# Reading an Interface One Mutation at a Time: A Nanobody Against a (2Fe-2S)-Binding Protein

The target is a (2Fe-2S)-binding protein from Actinomycetes.

Target sequence: MPVKVGKTKDIAPGQMQVVDVEGTTVNVANAQGHLYAFDDTCTHQGCSLARGKLDGITVTCPCHGSQFDVTSGAVLRGPATRPVRSWAVQIEREDVLVQTPDEK

Starting nanobody sequence: QVQLQESGGGLVQPGGSLRLSCAASGSISSIIQMGWYRQDPGKGRELVALIYDDGETYYAGSVKGRFTISRDNAKNTVYLEMSSLKPEDTAVYYCNALASDESGLSNDFWGQGTQVTVSS

A model of the two together, with the target as the first chain:
Amino acid sequence: MPVKVGKTKDIAPGQMQVVDVEGTTVNVANAQGHLYAFDDTCTHQGCSLARGKLDGITVTCPCHGSQFDVTSGAVLRGPATRPVRSWAVQIEREDVLVQTPDEK
Amino acid sequence: QVQLQESGGGLVQPGGSLRLSCAASGSISSIIQMGWYRQDPGKGRELVALIYDDGETYYAGSVKGRFTISRDNAKNTVYLEMSSLKPEDTAVYYCNALASDESGLSNDFWGQGTQVTVSS
């Protein structure tokens, strides 16, 4: 069930915000005018990706420089080896909604 | 469905000006933001400017103060007025529209691009 996490204008291009979705820390990033959501916890050693830098579609972890593609959660550069989870993003009028990934 | 057609590109000398236009057609009542992007050879598309349905705008730092995005709702057209052009502004410029359907799901639509070349 999608959860409202904010408004589209709350996050300008190049910015990220952290939101709590039922105990999970989710990063909502505006990459070049489009919103993406993913786990904020770097898969290397748990640093907050929102404390890092967003260049284009690439987020760089501030601790050891792991890089992730915010559109998919894929690892672009180590030391991290596992992707972050992507969350589906919907925009209803001005509202940003995120949906938990299906879990099996 | 939204269709976008860019025009206004061309060759201009450094310091010159150009005005790009993007005419929207189709299901245009659902557009929630429009923007201009540009692409250098060997790089991905870079955001240049956005205009939201309430008239708020955003500009990339490299163009702020030189470029102005605007829209004419009667013509369903968005414009990019580019001044003080530099060789670094040379690129294919693409119009983008983000539109939602009645259920709130959003889709991107892109134009085919227009070439801007800034050289002496």

All structures and outcomes here are computed, not measured; no experiment has yet checked any of these effects.

## Leu98 to Arg

The first candidate carries the mutation Leu98 to Arg, and its predicted binding is far weaker than that of the incumbent, here the starting design. Residues are counted sequentially along each chain shown, and Leu98 of the binder lies in CDR3. There it makes only slight contact with the target's Ile91. With Arg98, the model no longer settles on a reliable placement of the nanobody. A likely reason is charge: arginine brings a positive group to a spot where the neighboring target side chain is greasy and cannot pair with it. The starting design remains the incumbent.

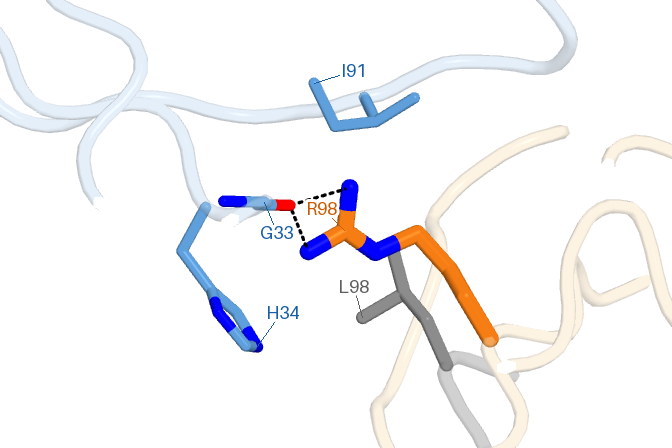
Leu98 to Arg, with the old side chain in gray, the new one in orange and target residues Gly33, His34 and Ile91 in blue. Only one of the repeated predictions is pictured each time, with dashes for its possible hydrogen bonds; some don't hold up in repeat predictions, and the text doesn't count them.

## Asp54 to Leu

Asp54 to Leu is expected to hurt binding. This CDR2 residue of the binder is negatively charged, and in the incumbent it forms a salt bridge with the target's Lys9. Leucine has no charge, so it cannot replace that bridge, and the candidate's placement on the target becomes uncertain. The loss of charge pairing probably accounts for much of the drop, since a greasy side chain offers a lysine's charged end little in return. The incumbent keeps Asp54.

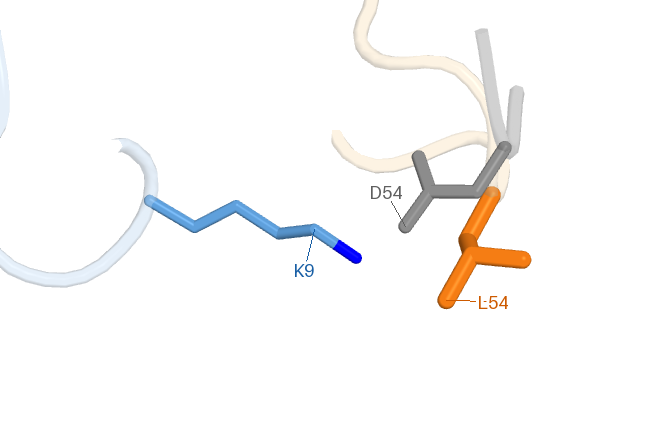
Asp54 to Leu, shown beside the target's Lys9.

## Tyr58 to Met

For Tyr58 to Met, the computed result is strongly unfavorable. Tyr58 sits in CDR2, where its aromatic ring rests against the target's Pro13. Methionine is also fairly large and largely nonpolar, yet the model finds no dependable pose with it. This suggests that bulk and greasiness alone are not enough here, and that the flat ring of tyrosine, a common partner for proline, matters. Tyr58 stays in the incumbent.

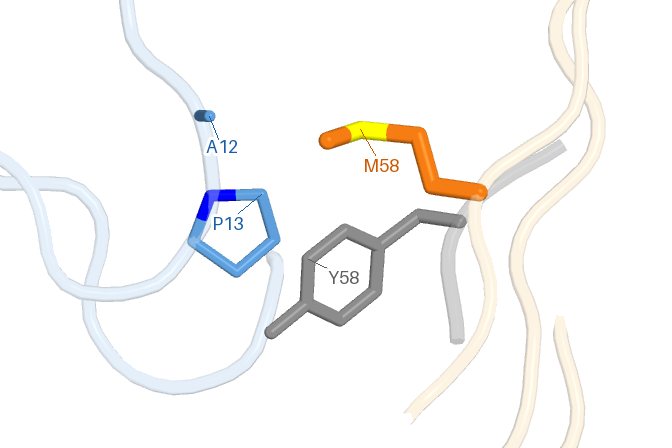
Tyr58 to Met, with the target's Ala12 and Pro13.

## Ser103 to Ala

Ser103 to Ala is predicted to be harmless, leaving affinity about where it was. Ser103 belongs to CDR3 and comes only marginally close to the target's Glu92. Alanine, which lacks the hydroxyl group, makes an equally slight contact, now with Gln90. Little contact existed before and little exists after, which fits an outcome that hardly moves. With no clear gain, the mutation is not carried forward.

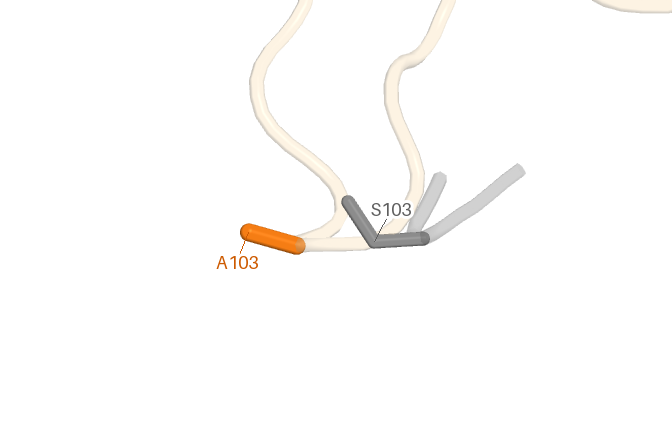
Ser103 to Ala; no target residue is close enough to be drawn.

## Met34 to Arg

When Met34 becomes Arg, predicted affinity is essentially unchanged. Although Met34 is in CDR1, it has no steady contact with the target, and neither does the arginine that replaces it. The exchange is drastic in chemical terms, from a nonpolar side chain to a positively charged one, but at this position the target seems not to feel it. Membership in a CDR does not by itself make a residue part of the interface. The incumbent keeps Met34.

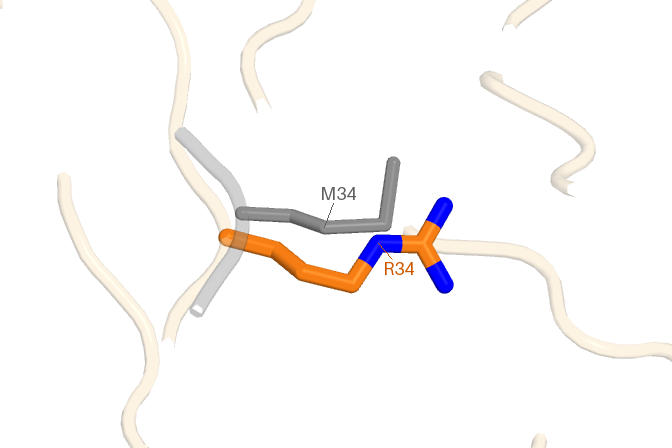
Met34 to Arg; no target residue is close enough to be drawn.

## Asp108 to Leu

Asp108 to Leu gives a candidate with weaker predicted binding than the incumbent. Asp108, in CDR3, both hydrogen-bonds to the target's His34 and lies against it. Leucine's side chain cannot form hydrogen bonds, and the model loses confidence in how the candidate docks. The plainest inference is that His34 needs a polar partner here, one that a purely greasy side chain cannot supply. Asp108 is retained for now.

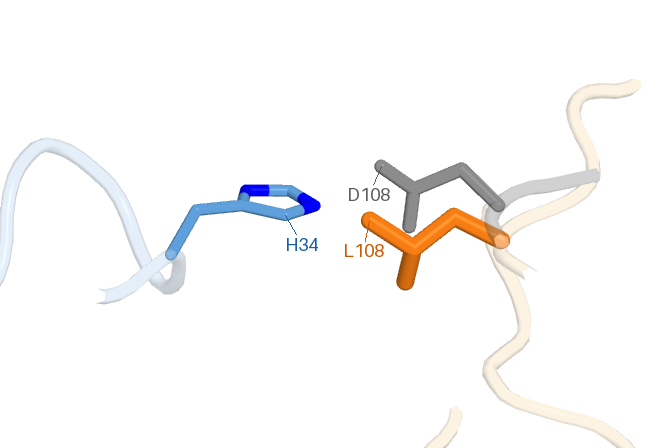
Asp108 to Leu beside the target's His34, with the variant laid onto the earlier design's pose.

## Leu98 to Trp

A second mutation at position 98, Leu98 to Trp, is also computed to be unfavorable, though less severely than arginine was. Tryptophan is nonpolar enough to suit the target's Ile91, which leucine only grazes in the incumbent. Even so, no trustworthy pose emerges. Since charge cannot be the problem this time, size is the likelier one: tryptophan is much larger than leucine and may not fit the space available. Leu98 remains.

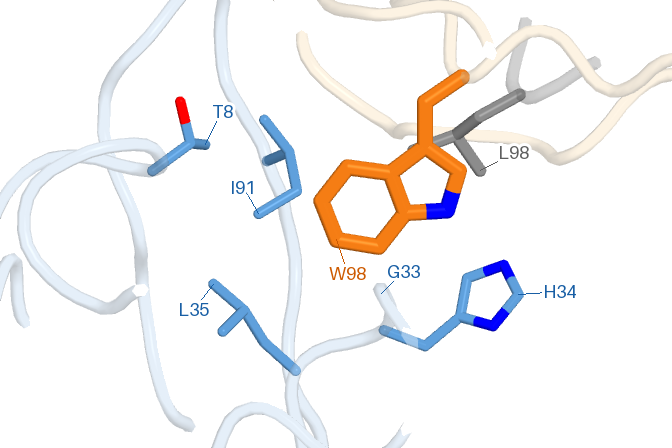
Leu98 to Trp, with the target's Thr8, Gly33, His34, Leu35 and Ile91.

## Ile32 to Leu

Ile32 to Leu is expected to help, and the candidate becomes the new incumbent. In CDR1, Ile32 rested on the target's Ile91; Leu32 lies against Arg93 instead. The two side chains are equally large and equally greasy, so the difference is one of shape. Other contacts appear alongside: the backbone of Leu47 hydrogen-bonds to the target's Gln32, the backbones of Gly104 and Arg93 pair, and Leu105 now lies on Glu92. Perhaps leucine's shape lets the loops settle more closely, but the contacts alone cannot prove it. Leu32 is carried forward.

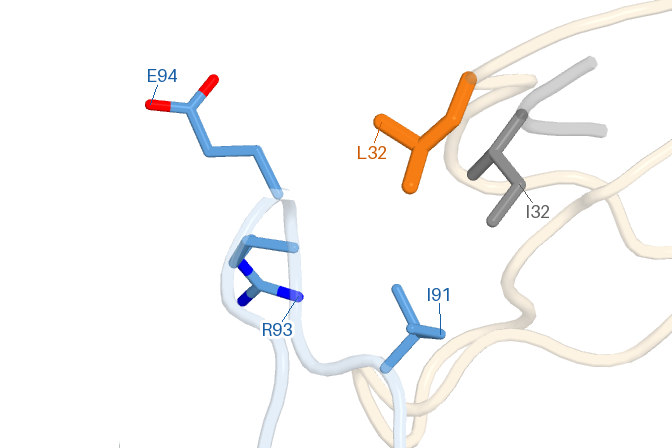
Ile32 to Leu, with the target's Ile91, Arg93 and Glu94.

## Gly104 to Glu

With Gly104 to Glu, predicted binding stays level with the incumbent. The backbone hydrogen bond between position 104, in CDR3, and the target's Arg93 survives, and the new glutamate adds a salt bridge to that same arginine. On paper this looks like a gain, but none is predicted. One possible reason is that the cost of stripping water from two charged groups offsets what their pairing returns. The incumbent keeps Gly104.

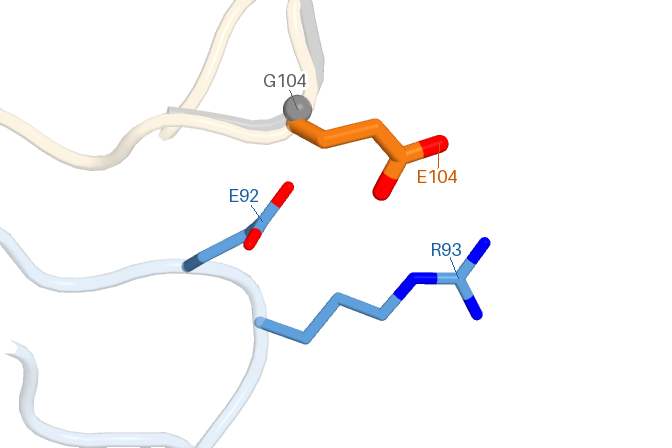
Gly104 to Glu, with the target's Glu92 and Arg93.

## Leu32 to Tyr

Leu32 to Tyr is predicted to be harmful. Tyrosine still lies against the target's Arg93, just as leucine does, so the direct contact looks preserved. The losses are elsewhere: Leu47's backbone no longer hydrogen-bonds to Gln32, and Leu105 leaves Glu92. The bulkier aromatic side chain may push the binder slightly out of its best position, at the expense of these neighbors. Leu32 stays.

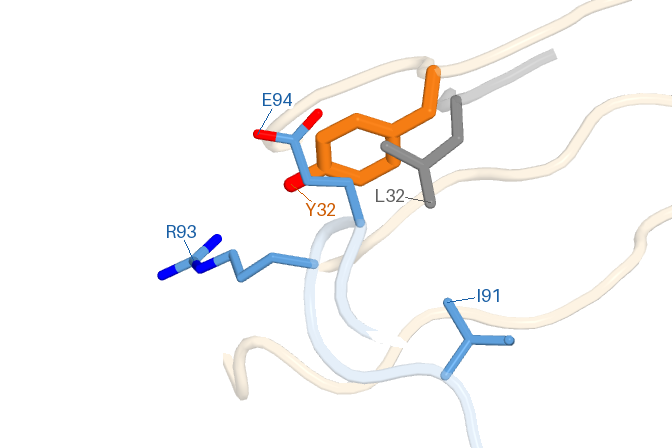
Leu32 to Tyr, with the target's Ile91, Arg93 and Glu94.

## Asn96 to Thr

Predicted affinity is lower for Asn96 to Thr. Asn96, in CDR3, has only a marginal contact with the target's His34, and threonine has no steady contact at all. The backbone hydrogen bond from Leu47 to Gln32 disappears too. Both side chains are polar and threonine is the smaller, so reduced reach may contribute, but such small contact changes do not fully explain the drop. The incumbent retains Asn96.

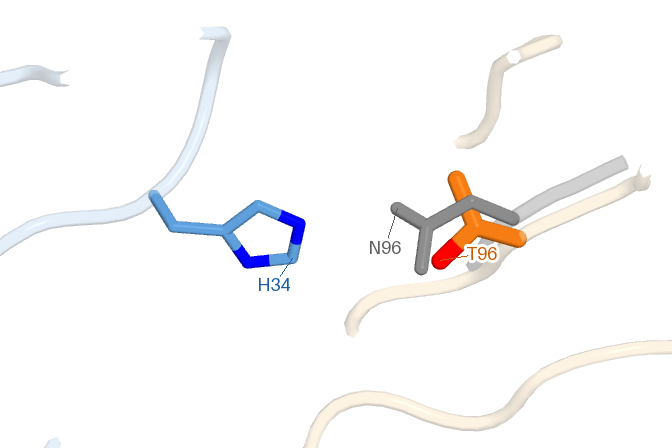
Asn96 to Thr, shown beside the target's His34.

## Leu105 to Asp

Leu105 to Asp yields a candidate whose binding is computed to be weaker. In the incumbent, this CDR3 leucine rests on the target's Glu92. Aspartate places a negative charge close to that negative glutamate, and like charges repel, which is the probable reason for the decline. Leu47's backbone hydrogen bond to Gln32 is also lost. Leu105 is kept.

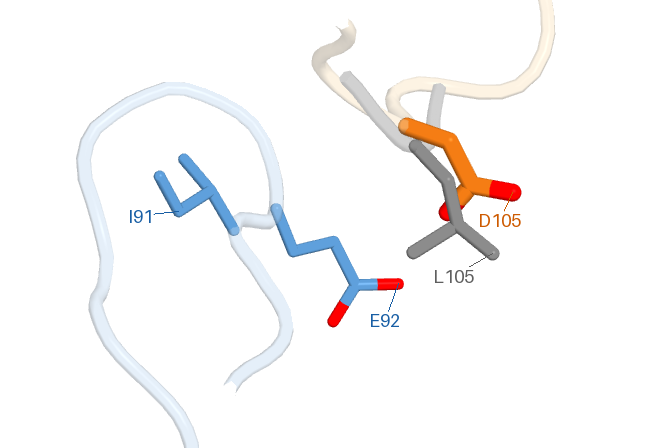
Leu105 to Asp, with the target's Ile91 and Glu92.

## Leu32 to Phe

Leu32 to Phe is expected to hurt. Phenylalanine shifts from the target's Arg93 to Ile91, and Ser100 gains a hydrogen bond to the backbone of Ile91. Against this, three contacts vanish: Leu47's backbone bond to Gln32, the backbone pairing of Gly104 with Arg93, and Leu105's contact with Glu92. As with tyrosine, an aromatic ring seems too bulky for this spot, and having no hydroxyl group does not rescue it. The incumbent still carries Leu32.

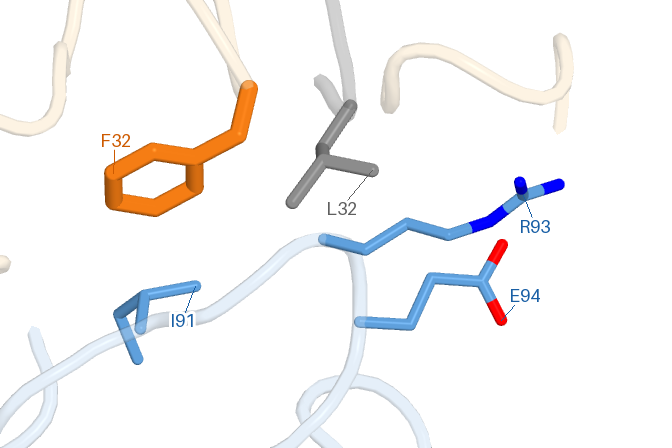
Leu32 to Phe, with the target's Ile91, Arg93 and Glu94.

## Tyr58 to Gly

The mutation Tyr58 to Gly is predicted to be severely harmful. Glycine has no side chain beyond a hydrogen atom, so the contact with the target's Pro13 disappears and nothing steady takes its place. Leu47's backbone bond to Gln32 and Leu105's contact with Glu92 go as well. Together with the methionine result, this points to a real need for tyrosine's ring, although neither candidate tests another aromatic residue. Tyr58 remains in place.

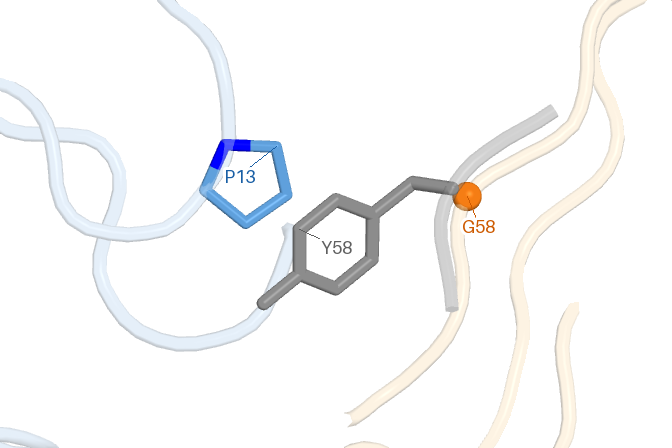
Tyr58 to Gly, shown beside the target's Pro13.

## Asp108 to His

Predicted binding is stronger with Asp108 to His, and this candidate takes over as incumbent. Aspartate hydrogen-bonds to the target's His34; histidine keeps a hydrogen bond and also lies against His34. Leu98, nearby in CDR3, now rests more firmly on Ile91. Histidine is both polar and aromatic, so it can plausibly serve His34 in two ways at once, whereas leucine, tried here earlier, lacks the polar part. The incumbent now carries Leu32 and His108.

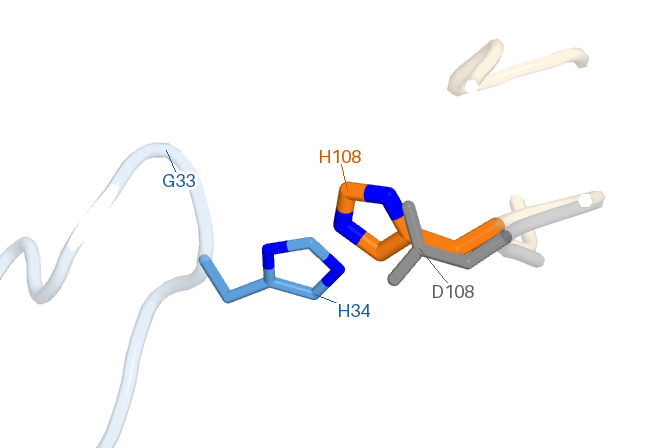
Asp108 to His, with the target's Gly33 and His34.

## Leu32 to Asp

Leu32 to Asp is computed to be highly unfavorable. In the current incumbent, Leu32 lies against the target's Glu94. Aspartate gains a hydrogen bond to Thr8 but sets its negative charge near that of Glu94, and Leu47's backbone bond to Gln32 is lost. Repulsion between like charges is the likely cause, and one new hydrogen bond does not appear to compensate. Leu32 is kept.

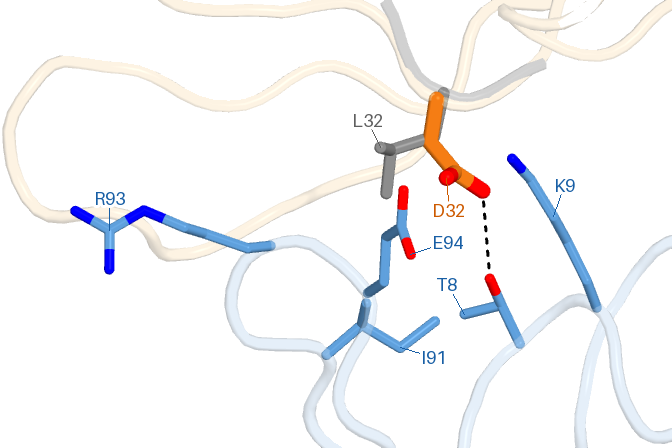
Leu32 to Asp, with the target's Thr8, Lys9, Ile91, Arg93 and Glu94.

## Ser100 to Thr

Ser100 to Thr is predicted to be helpful, and it joins the incumbent. Ser100, in CDR3, has no steady contact with the target. Threonine keeps the hydroxyl group and adds a methyl group, and it now lies against Arg93. Ser106 also gains a side-chain hydrogen bond to the backbone of Arg93. The small increase in size probably lets position 100 reach a surface that serine misses. The incumbent now has Leu32, Thr100 and His108.

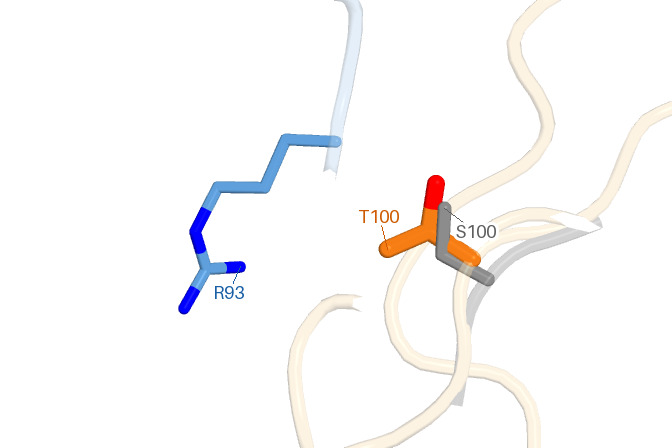
Ser100 to Thr, shown beside the target's Arg93.

## Ser106 to Met

For Ser106 to Met, predicted affinity is much lower. Ser106, in CDR3, is closely engaged: its backbone pairs with that of the target's Ile91, its side chain rests on Ile91, and it also hydrogen-bonds to the backbone of Arg93. With methionine, no reliable pose remains. Methionine is far larger than serine and lacks its hydroxyl group, so crowding and the lost hydrogen bond are both plausible causes, which this candidate cannot separate. Ser106 stays.

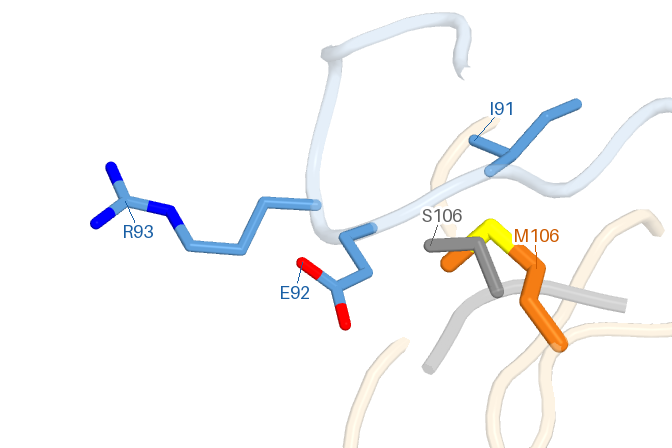
Ser106 to Met, with the target's Ile91, Glu92 and Arg93.

## The Final Design

The best design overall is the last incumbent, which differs from the start by Ile32 to Leu, Asp108 to His and Ser100 to Thr. Its predicted binding is far stronger than that of the starting design, and its modelled interface is confident.

Final nanobody sequence: QVQLQESGGGLVQPGGSLRLSCAASGSISSILQMGWYRQDPGKGRELVALIYDDGETYYAGSVKGRFTISRDNAKNTVYLEMSSLKPEDTAVYYCNALATDESGLSNHFWGQGTQVTVSS

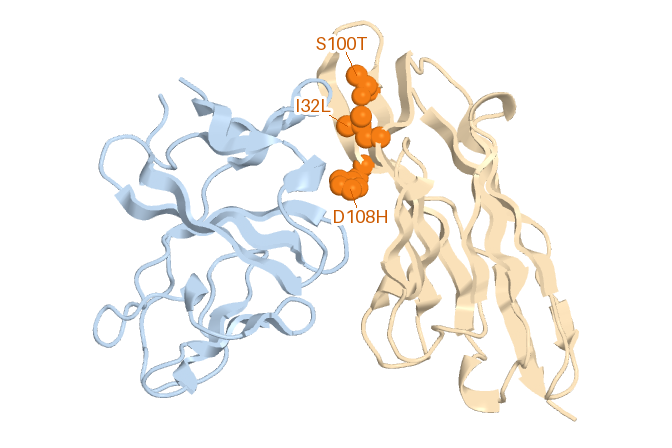
The whole final complex, with the target in pale blue, the binder in pale orange and the side chains that differ from the start as orange spheres.

## What This Target Wants from a Binder

The predictions favor a binder that matches each patch of this target with its own kind of chemistry.

At the target's Lys9, they favor a negative charge. Asp54 forms a salt bridge there, and leucine in its place is predicted to weaken binding. Glu56 pairs with the same lysine but was never varied, so its importance is only suggested. At Pro13, they favor tyrosine at position 58; both methionine and glycine are expected to be very costly.

His34 calls for a polar partner at position 108, ideally one that can also lie against it. Histidine is predicted to be better than aspartate, and leucine worse.

Around Ile91, Arg93 and Glu94, fit matters as much as chemistry. Position 32 favors leucine over the similar isoleucine, over bulky tyrosine and phenylalanine, and most clearly over negatively charged aspartate. Position 98 favors leucine over arginine and tryptophan, so a medium-sized, uncharged side chain looks safest. Position 100 gains from threonine's modest extra size, while position 106 favors small, polar serine over methionine. At position 105, near Gln90 and Glu92, leucine is preferred to aspartate.

What to avoid follows: negative charge near Glu92 or Glu94, large side chains in tight places, and greasy replacements for residues that pair with Lys9 or His34. Nor does every added contact pay, as the salt bridge from Glu104 to Arg93 shows. Positions 34 and 103 tolerate the single change tried at each, so they offer freedom but little expected gain. Gln33, Tyr37 and Leu47 also touch the target in the model, but they were never mutated, and their contribution remains an open question.